Researcher: The surface this nanobody covers is a stretch of strand, a neighbouring helix and adjoining loops on a DUF6894 domain-containing protein from Microvirga.

The target sequence is: MPLYFLHIRNGDKLEIDPDGMELPDQDAALIEALKVARELLDEVADLGRDAVIEIADGTGETVLTVPFSDAVRPH

The starting nanobody is: QLQLVESGGGLVQAGGSLRLSCTASGSEFIMGWFRQGPGKEREFVASIGWFLKSTYYVDSVKGRFTISRDNAKNTLYLQMNSLKSEDTAVYYCAASGNTPYEDYLHWGKGTRVTVSS

Here is the predicted structure of the unmutated complex.
Amino acid sequence: MPLYFLHIRNGDKLEIDPDGMELPDQDAALIEALKVARELLDEVADLGRDAVIEIADGTGETVLTVPFSDAVRPH
Amino acid sequence: QLQLVESGGGLVQAGGSLRLSCTASGSEFIMGWFRQGPGKEREFVASIGWFLKSTYYVDSVKGRFTISRDNAKNTLYLQMNSLKSEDTAVYYCAASGNTPYEDYLHWGKGTRVTVSS
Repeated sequence: MPLYFLHIRNGDKLEIDPDGMELPDQDAALIEALKVARELLDEVADLGRDAVIEIADGTGETVLTVPFSDAVRPH
Repeated sequence: QLQLVESGGGLVQAGGSLRLSCTASGSEFIMGWFRQGPGKEREFVASIGWFLKSTYYVDSVKGRFTISRDNAKNTLYLQMNSLKSEDTAVYYCAASGNTPYEDYLHWGKGTRVTVSS
């Protein structure tokens, strides 16, 4: 299965995912990124307001971007 | 205004261990440790991110030093094991870097570590 990397960007600062994750396709990577964003919401205080997950493939190309706001459910 | 306060420095024999702490007055995305030895330029030691806890180390400390952080306490740590005389330096806490290694915006006053032979 292809490798996908779930990096976290906040402005011009980038936290690199060093390991990546084997996932079957971009749709699976999107689902996983939403799951990861939900798990990290407790860490989102002031730092994560504008943060996004940048999903990169094995070539290093960003194929999807997922804002943390996409993981928040409506009231 | 962001404040960074280091602690844990001191005198230790070679082969010994110390744990440095740095308390930040706010949440910071990338934090790191730098050091400046006598007559030397300040150099990068280690850094860690907020979300993934991704770590970076200068080669000379890999396997001996461990960086960690407690986001709930806004506290950064450096566990230093197997200390050598060349580790003698003032250790600085730094925050808000654009890269893991440089362009840090905020700096502490430092804590002195002396490793005797």

Numbering runs sequentially along each chain, with no antibody scheme. How should I read the comparisons?

Modeller: Every structure and binding outcome is computed, not measured. Each candidate makes one replacement in the working design, the best nanobody so far.

Researcher: Binder Gly49 only grazes target Glu15. Is glycine 49 to tyrosine expected to enhance or reduce affinity?

Modeller: It is expected to reduce it greatly, so glycine stays. No reliable bound pose emerges, perhaps because a ring has no room beside the target strand.

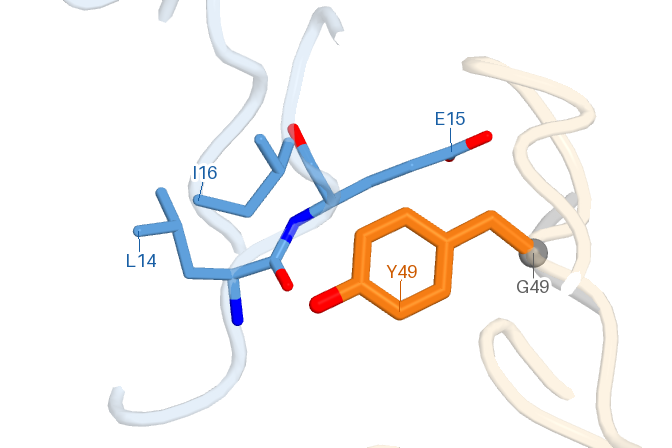
Glycine 49 to tyrosine is overlaid on the earlier pose, with the old residue gray, the new one orange, and target Leu14, Glu15 and Ile16 blue. Only one of the repeated predictions is pictured each time, with dashes for its possible hydrogen bonds; only those that persist from model to model count as bonds in the text.

Researcher: At that same spot beside target Glu15, would glycine 49 to histidine raise or lower binding?

Modeller: Lower it sharply, by prediction, and the docking is again uncertain. Both rings may crowd the strand, or the backbone may need glycine's flexibility.

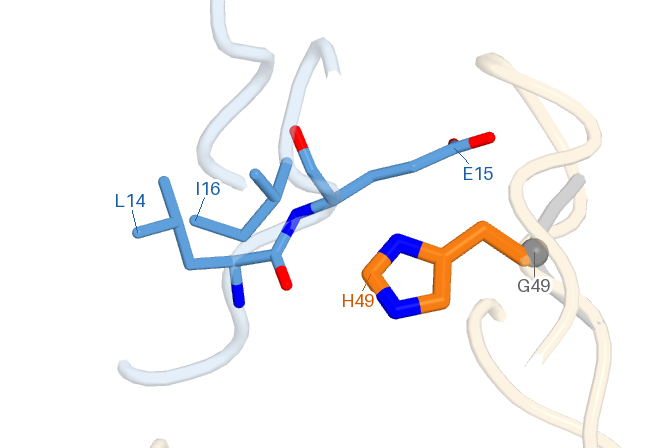
Glycine 49 to histidine is overlaid on the earlier pose beside target Leu14, Glu15 and Ile16.

Researcher: Binder Glu28 brushes target Leu47. Imagine changing only glutamate 28 to leucine. How would affinity compare?

Modeller: Predicted affinity is roughly unchanged, so glutamate stays. Leucine also just brushes target Leu47, probably burying too little surface to matter. Binder Asn98 gains a hydrogen bond to target Lys13, without evident benefit.

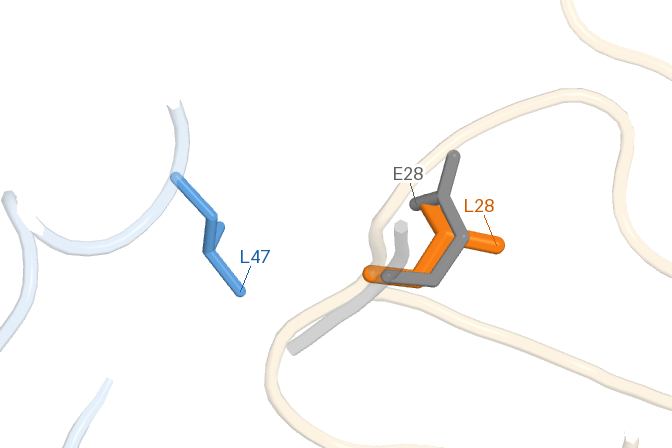
Glutamate 28 to leucine is shown with target Leu47.

Researcher: Binder Leu52 rests against target Ile8, Glu15 and Asp17, and its backbone hydrogen-bonds to that glutamate. Is leucine 52 to lysine expected to enhance or reduce affinity?

Modeller: A large reduction is expected, with no dependable pose. Despite the acids nearby, this position seems to need a nonpolar side chain against target Ile8.

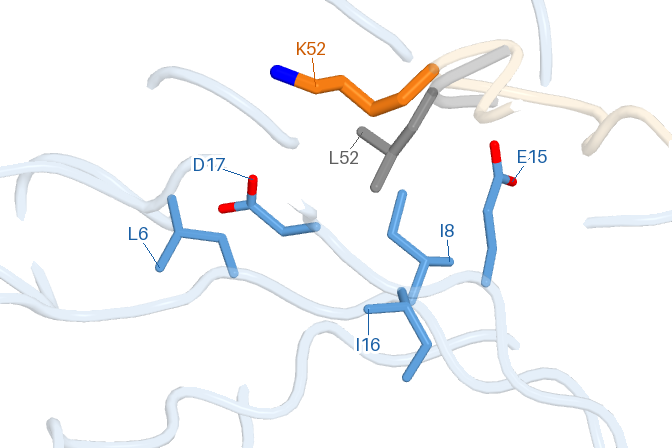
Leucine 52 to lysine is overlaid on the earlier pose near target Ile8, Glu15 and Asp17.

Researcher: Binder Phe51 sits among target Ile8, Leu40, Glu43, Val44 and Phe68, its backbone bonded to target Glu15. Would phenylalanine 51 to tyrosine raise or lower binding?

Modeller: Lower it, the prediction says. The candidate cannot be placed with confidence. The added hydroxyl may be costly to bury in such a hydrophobic patch.

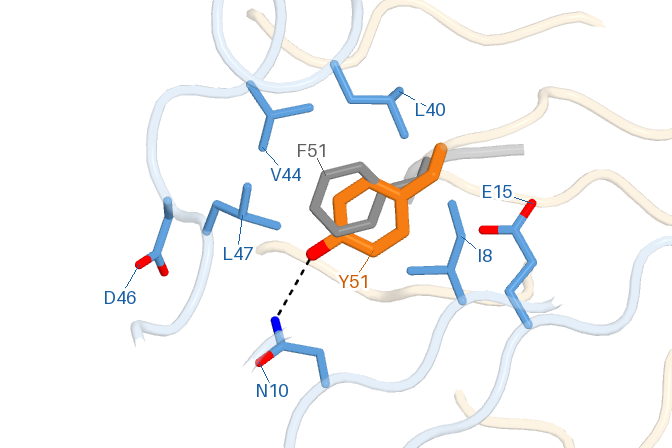
Phenylalanine 51 to tyrosine is shown with target Ile8, Leu40, Val44 and Leu47.

Researcher: Suppose the only difference is glutamate 28 to tryptophan, at that light contact with target Leu47. How would affinity compare?

Modeller: It is predicted to be lower than the working design's, and no clear pose forms. Since leucine is tolerated here, the trouble is more likely bulk than lost charge.

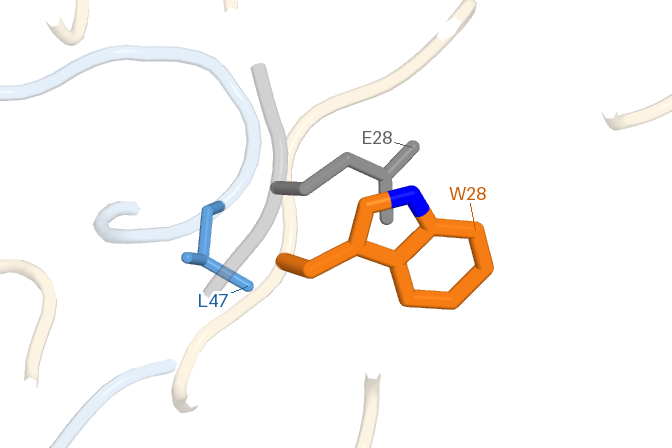
Glutamate 28 to tryptophan is shown with target Leu47.

Researcher: Binder Trp50 lies against target Glu43 and Leu47. It hydrogen-bonds to the backbone of target Glu43, while its own backbone bonds to target Glu15. Is tryptophan 50 to lysine expected to enhance or reduce affinity?

Modeller: It is expected to reduce it. The bound arrangement is unresolved, but lysine may give up the ring's packing and hydrogen bond without securing anything in return.

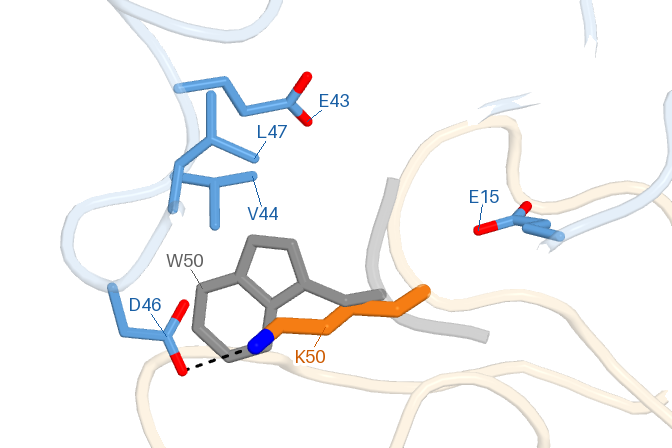
Tryptophan 50 to lysine is shown with target Glu15, Glu43, Asp46 and Leu47.

Researcher: Would tryptophan 50 to arginine, replacing that same ring against target Glu43 and Leu47, raise or lower binding?

Modeller: It is predicted to raise it, and this becomes the working design. Arginine keeps both hydrogen bonds and trades the ring's packing for a salt bridge to target Asp46. Binder Phe51 gains target Glu15 and Leu47 while losing Leu40 and Phe68, and binder Ser27 leaves target Leu47. Given lysine's result, charge alone seems insufficient. Arginine's longer, forked tip can probably engage the acid and the backbone together.

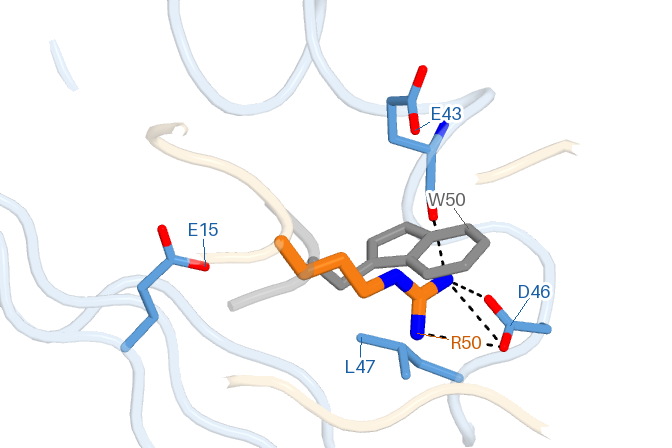
Tryptophan 50 to arginine is shown with target Glu15, Glu43, Asp46 and Leu47.

Researcher: Binder Phe29 now touches target Ile8, Arg9, Asn10, Lys13, Leu14, Glu15 and Leu47. Picture a version with just phenylalanine 29 to leucine. How would it compare?

Modeller: Its predicted affinity is lower, with no trustworthy pose. Leucine is presumably too small to span the strands and loop as the flat ring does.

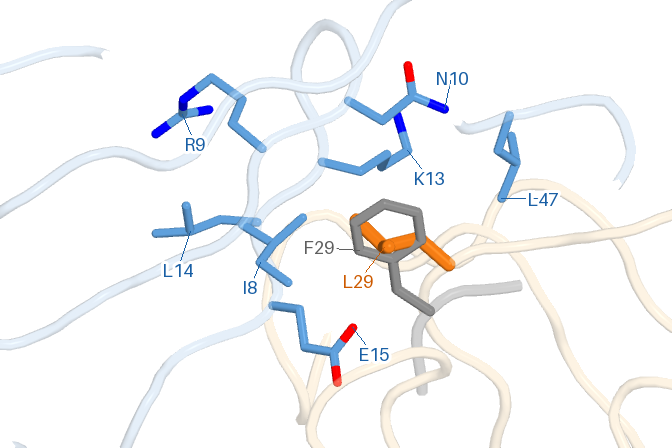
Phenylalanine 29 to leucine is shown with target Ile8, Asn10, Lys13, Glu15 and Leu47.

Researcher: Binder Thr99 makes no lasting contact with the target. Is threonine 99 to asparagine expected to enhance or reduce affinity?

Modeller: It is expected to enhance it greatly, and the replacement is carried forward. Asparagine makes no lasting contact either, so the contacts do not explain the gain. An effect on the binder's loop shape is one possibility.

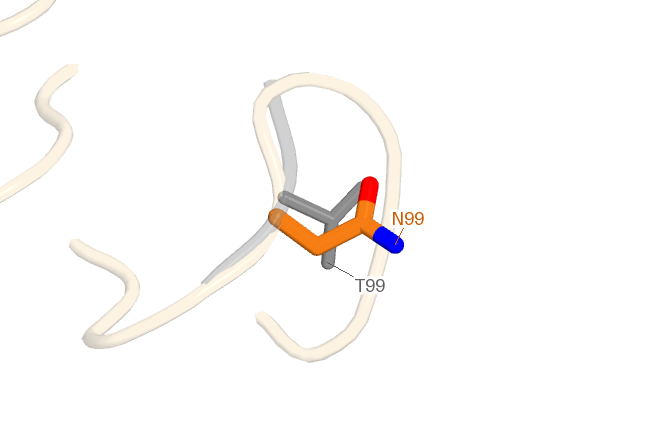
Threonine 99 to asparagine is shown with no target residue close enough to draw.

Researcher: Binder Ile30 leans on target Glu15. Would isoleucine 30 to tyrosine raise or lower binding?

Modeller: Raise it, by prediction, so it joins the working design. Tyrosine keeps that contact and adds a hydrogen bond to the backbone of target Ile16, while binder Phe51 regains target Leu40. The likely advantage is a side chain that both packs and offers the backbone a polar partner.

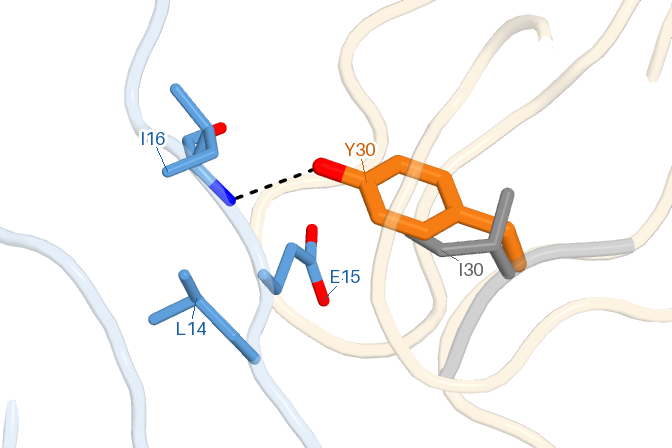
Isoleucine 30 to tyrosine is shown with target Leu14, Glu15 and Ile16.

Researcher: Binder Tyr101 has no consistent target contact. If the sole change is tyrosine 101 to threonine, how would affinity compare?

Modeller: Modelled affinity is comparable, so tyrosine stays. Threonine does not engage the target either, which may be why the swap matters little.

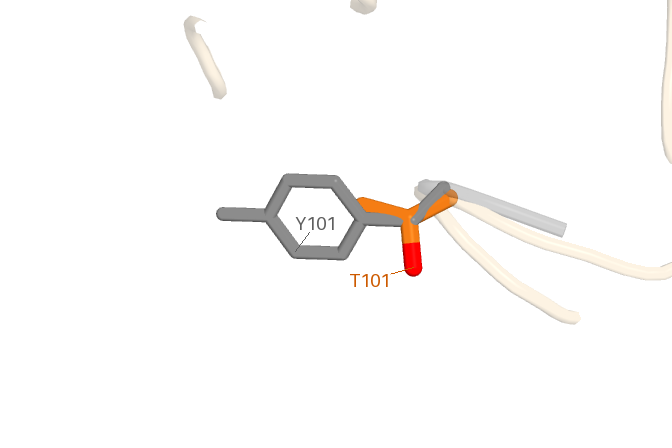
Tyrosine 101 to threonine is shown with no target residue close enough to draw.

Researcher: Binder Phe51 now nestles among target Ile8, Glu15, Leu40, Glu43, Val44 and Leu47. Is phenylalanine 51 to leucine expected to enhance or reduce affinity?

Modeller: A reduction is expected. Leucine keeps the backbone bond but loses packing against target Glu15, Leu40 and Leu47, suggesting that it underfills the patch. Elsewhere, binder Phe29 gains target Asn10, and binder Glu28 stops packing against target Lys13.

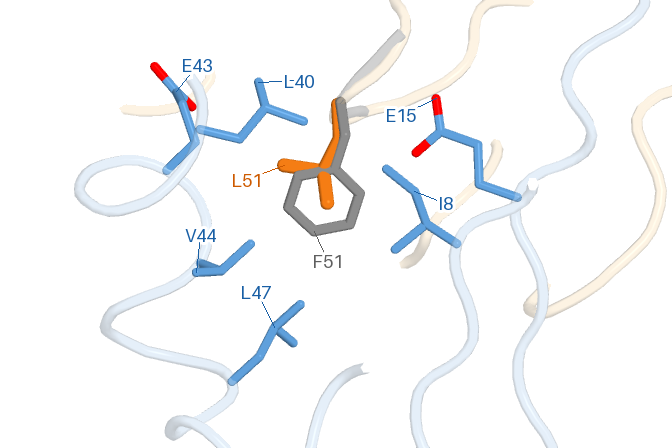
Phenylalanine 51 to leucine is shown with target Ile8, Glu15, Leu40, Glu43, Val44 and Leu47.

Researcher: With the ring in those same surroundings, would phenylalanine 51 to tyrosine raise or lower the present working design's binding?

Modeller: Predicted binding falls steeply. Tyrosine keeps the backbone bond but loses target Leu40 and Glu43. Binder Arg50 and Asn71 lose their hydrogen bonds to target Glu43, and binder Phe29 leaves target Leu47, although the backbone of binder Lys53 gains a bond to target Glu15. The hydroxyl seems to pry the binder away from the helix.

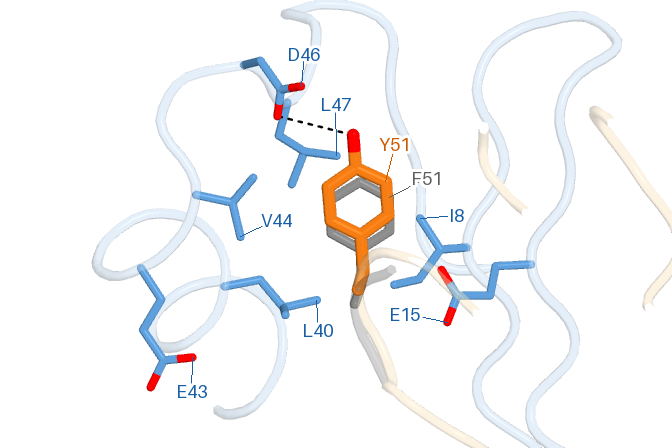
Phenylalanine 51 to tyrosine is shown with target Ile8, Glu15, Leu40, Glu43, Val44 and Leu47.

Researcher: Binder Lys53 only skims target Glu15 in the working design. Imagine lysine 53 to valine alone. How would affinity compare?

Modeller: It is predicted to be far lower, without a settled pose. So slight a contact does not explain that. Branched valine might distort the loop, or positive charge might help near this acidic surface.

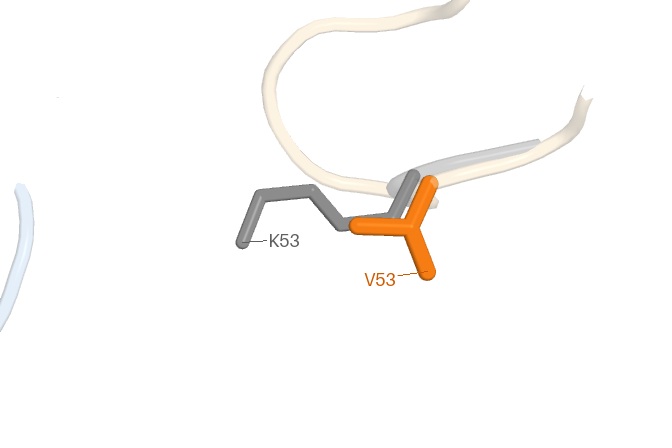
Lysine 53 to valine is shown with no target residue close enough to draw.

Researcher: Binder Arg50 pairs with target Asp46 and hydrogen-bonds with target Glu15 and the Glu43 backbone. Is arginine 50 to leucine expected to enhance or reduce affinity?

Modeller: It is expected to reduce it. Leucine keeps the backbone bond to target Glu15 and meets target Val44 and Leu47, but loses arginine's side-chain bonds. Nearby contacts shift, including a new salt bridge from binder Lys53 to target Glu43. Those gains apparently do not repay the loss.

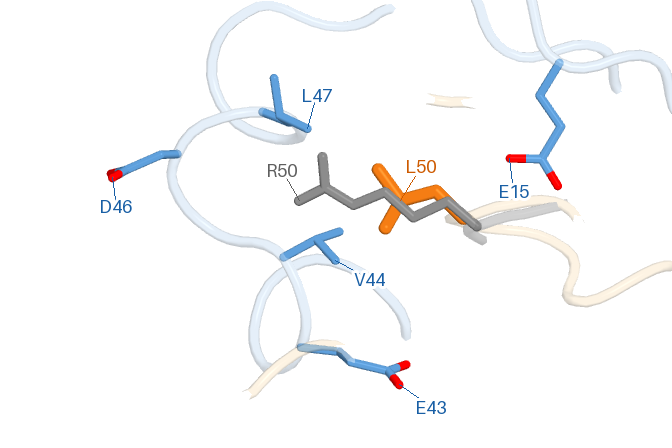
Arginine 50 to leucine is shown with target Glu15, Glu43, Val44, Asp46 and Leu47.

Researcher: Binder Asn98 lightly touches target Asp12 and Leu14. Would asparagine 98 to proline raise or lower binding?

Modeller: Lower it, according to the prediction. Proline still grazes target Leu14, but the backbone hydrogen bond between that residue and binder Gly97 disappears. Binder Glu28 and Phe29 also lose packing against target Lys13 and Ile8, respectively. Proline's rigid ring probably bends the loop out of position.

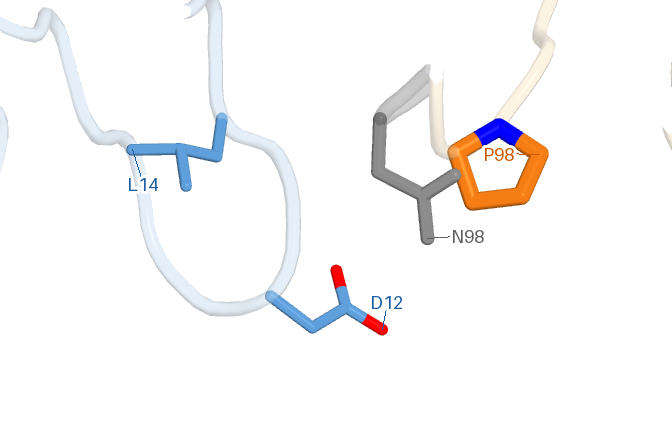
Asparagine 98 to proline is shown with target Asp12 and Leu14.

Researcher: Consider just phenylalanine 51 to arginine, where the ring touches target Glu15 and Glu43 as well as the hydrophobic patch. How would affinity compare?

Modeller: Computed affinity is far lower, and no convincing pose appears. Burying a charge among target Ile8, Leu40 and Val44 likely costs more than the neighbouring acids can return.

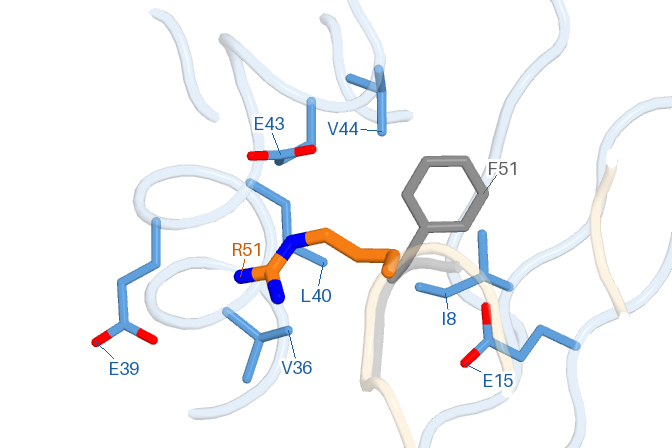
Phenylalanine 51 to arginine is overlaid on the earlier pose among target Ile8, Glu15, Leu40, Glu43 and Val44.

Researcher: Which design ranks highest overall?

Modeller: The one combining tryptophan 50 to arginine, threonine 99 to asparagine and isoleucine 30 to tyrosine. It is predicted to bind far better than the start, with a confidently modelled interface.

Its sequence is: QLQLVESGGGLVQAGGSLRLSCTASGSEFYMGWFRQGPGKEREFVASIGRFLKSTYYVDSVKGRFTISRDNAKNTLYLQMNSLKSEDTAVYYCAASGNNPYEDYLHWGKGTRVTVSS

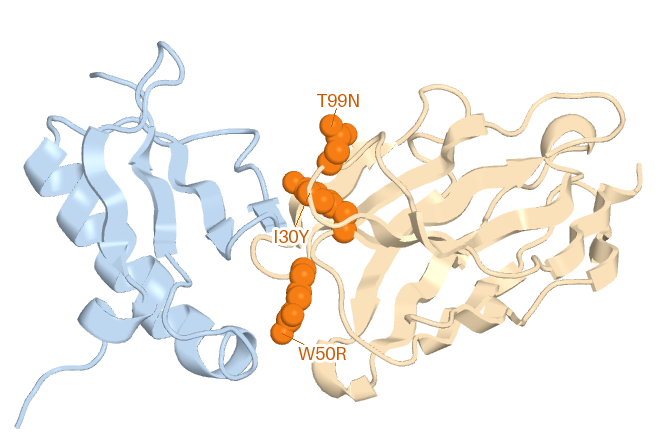
The whole final complex shows the target in pale blue and the binder in pale orange, with side chains that differ from the start as orange spheres.

Researcher: What does this target want from a binder?

Modeller: The predictions favor a hydrophobic core of binder Phe29, Phe51 and Leu52 around target Ile8, with Phe51 reaching the helix. Around it they favor well-placed polar groups: binder Arg50 against target Asp46 and the Glu43 backbone, and binder Tyr30 against the backbone of target Ile16. The binder's backbone also takes part, holding target Glu15 through positions 50 to 52 and target Leu14 through Gly97.

They also favor binder Gly49, Lys53 and Asn99, for reasons the contacts leave open. On the binder, they argue against rings at 49, tryptophan at 28, lysine or leucine at 50, valine at 53 and proline at 98. In the core, they disfavor shrinking either phenylalanine to leucine, adding a hydroxyl at 51, or placing positive charge at 51 or 52, however acidic the surrounding surface looks.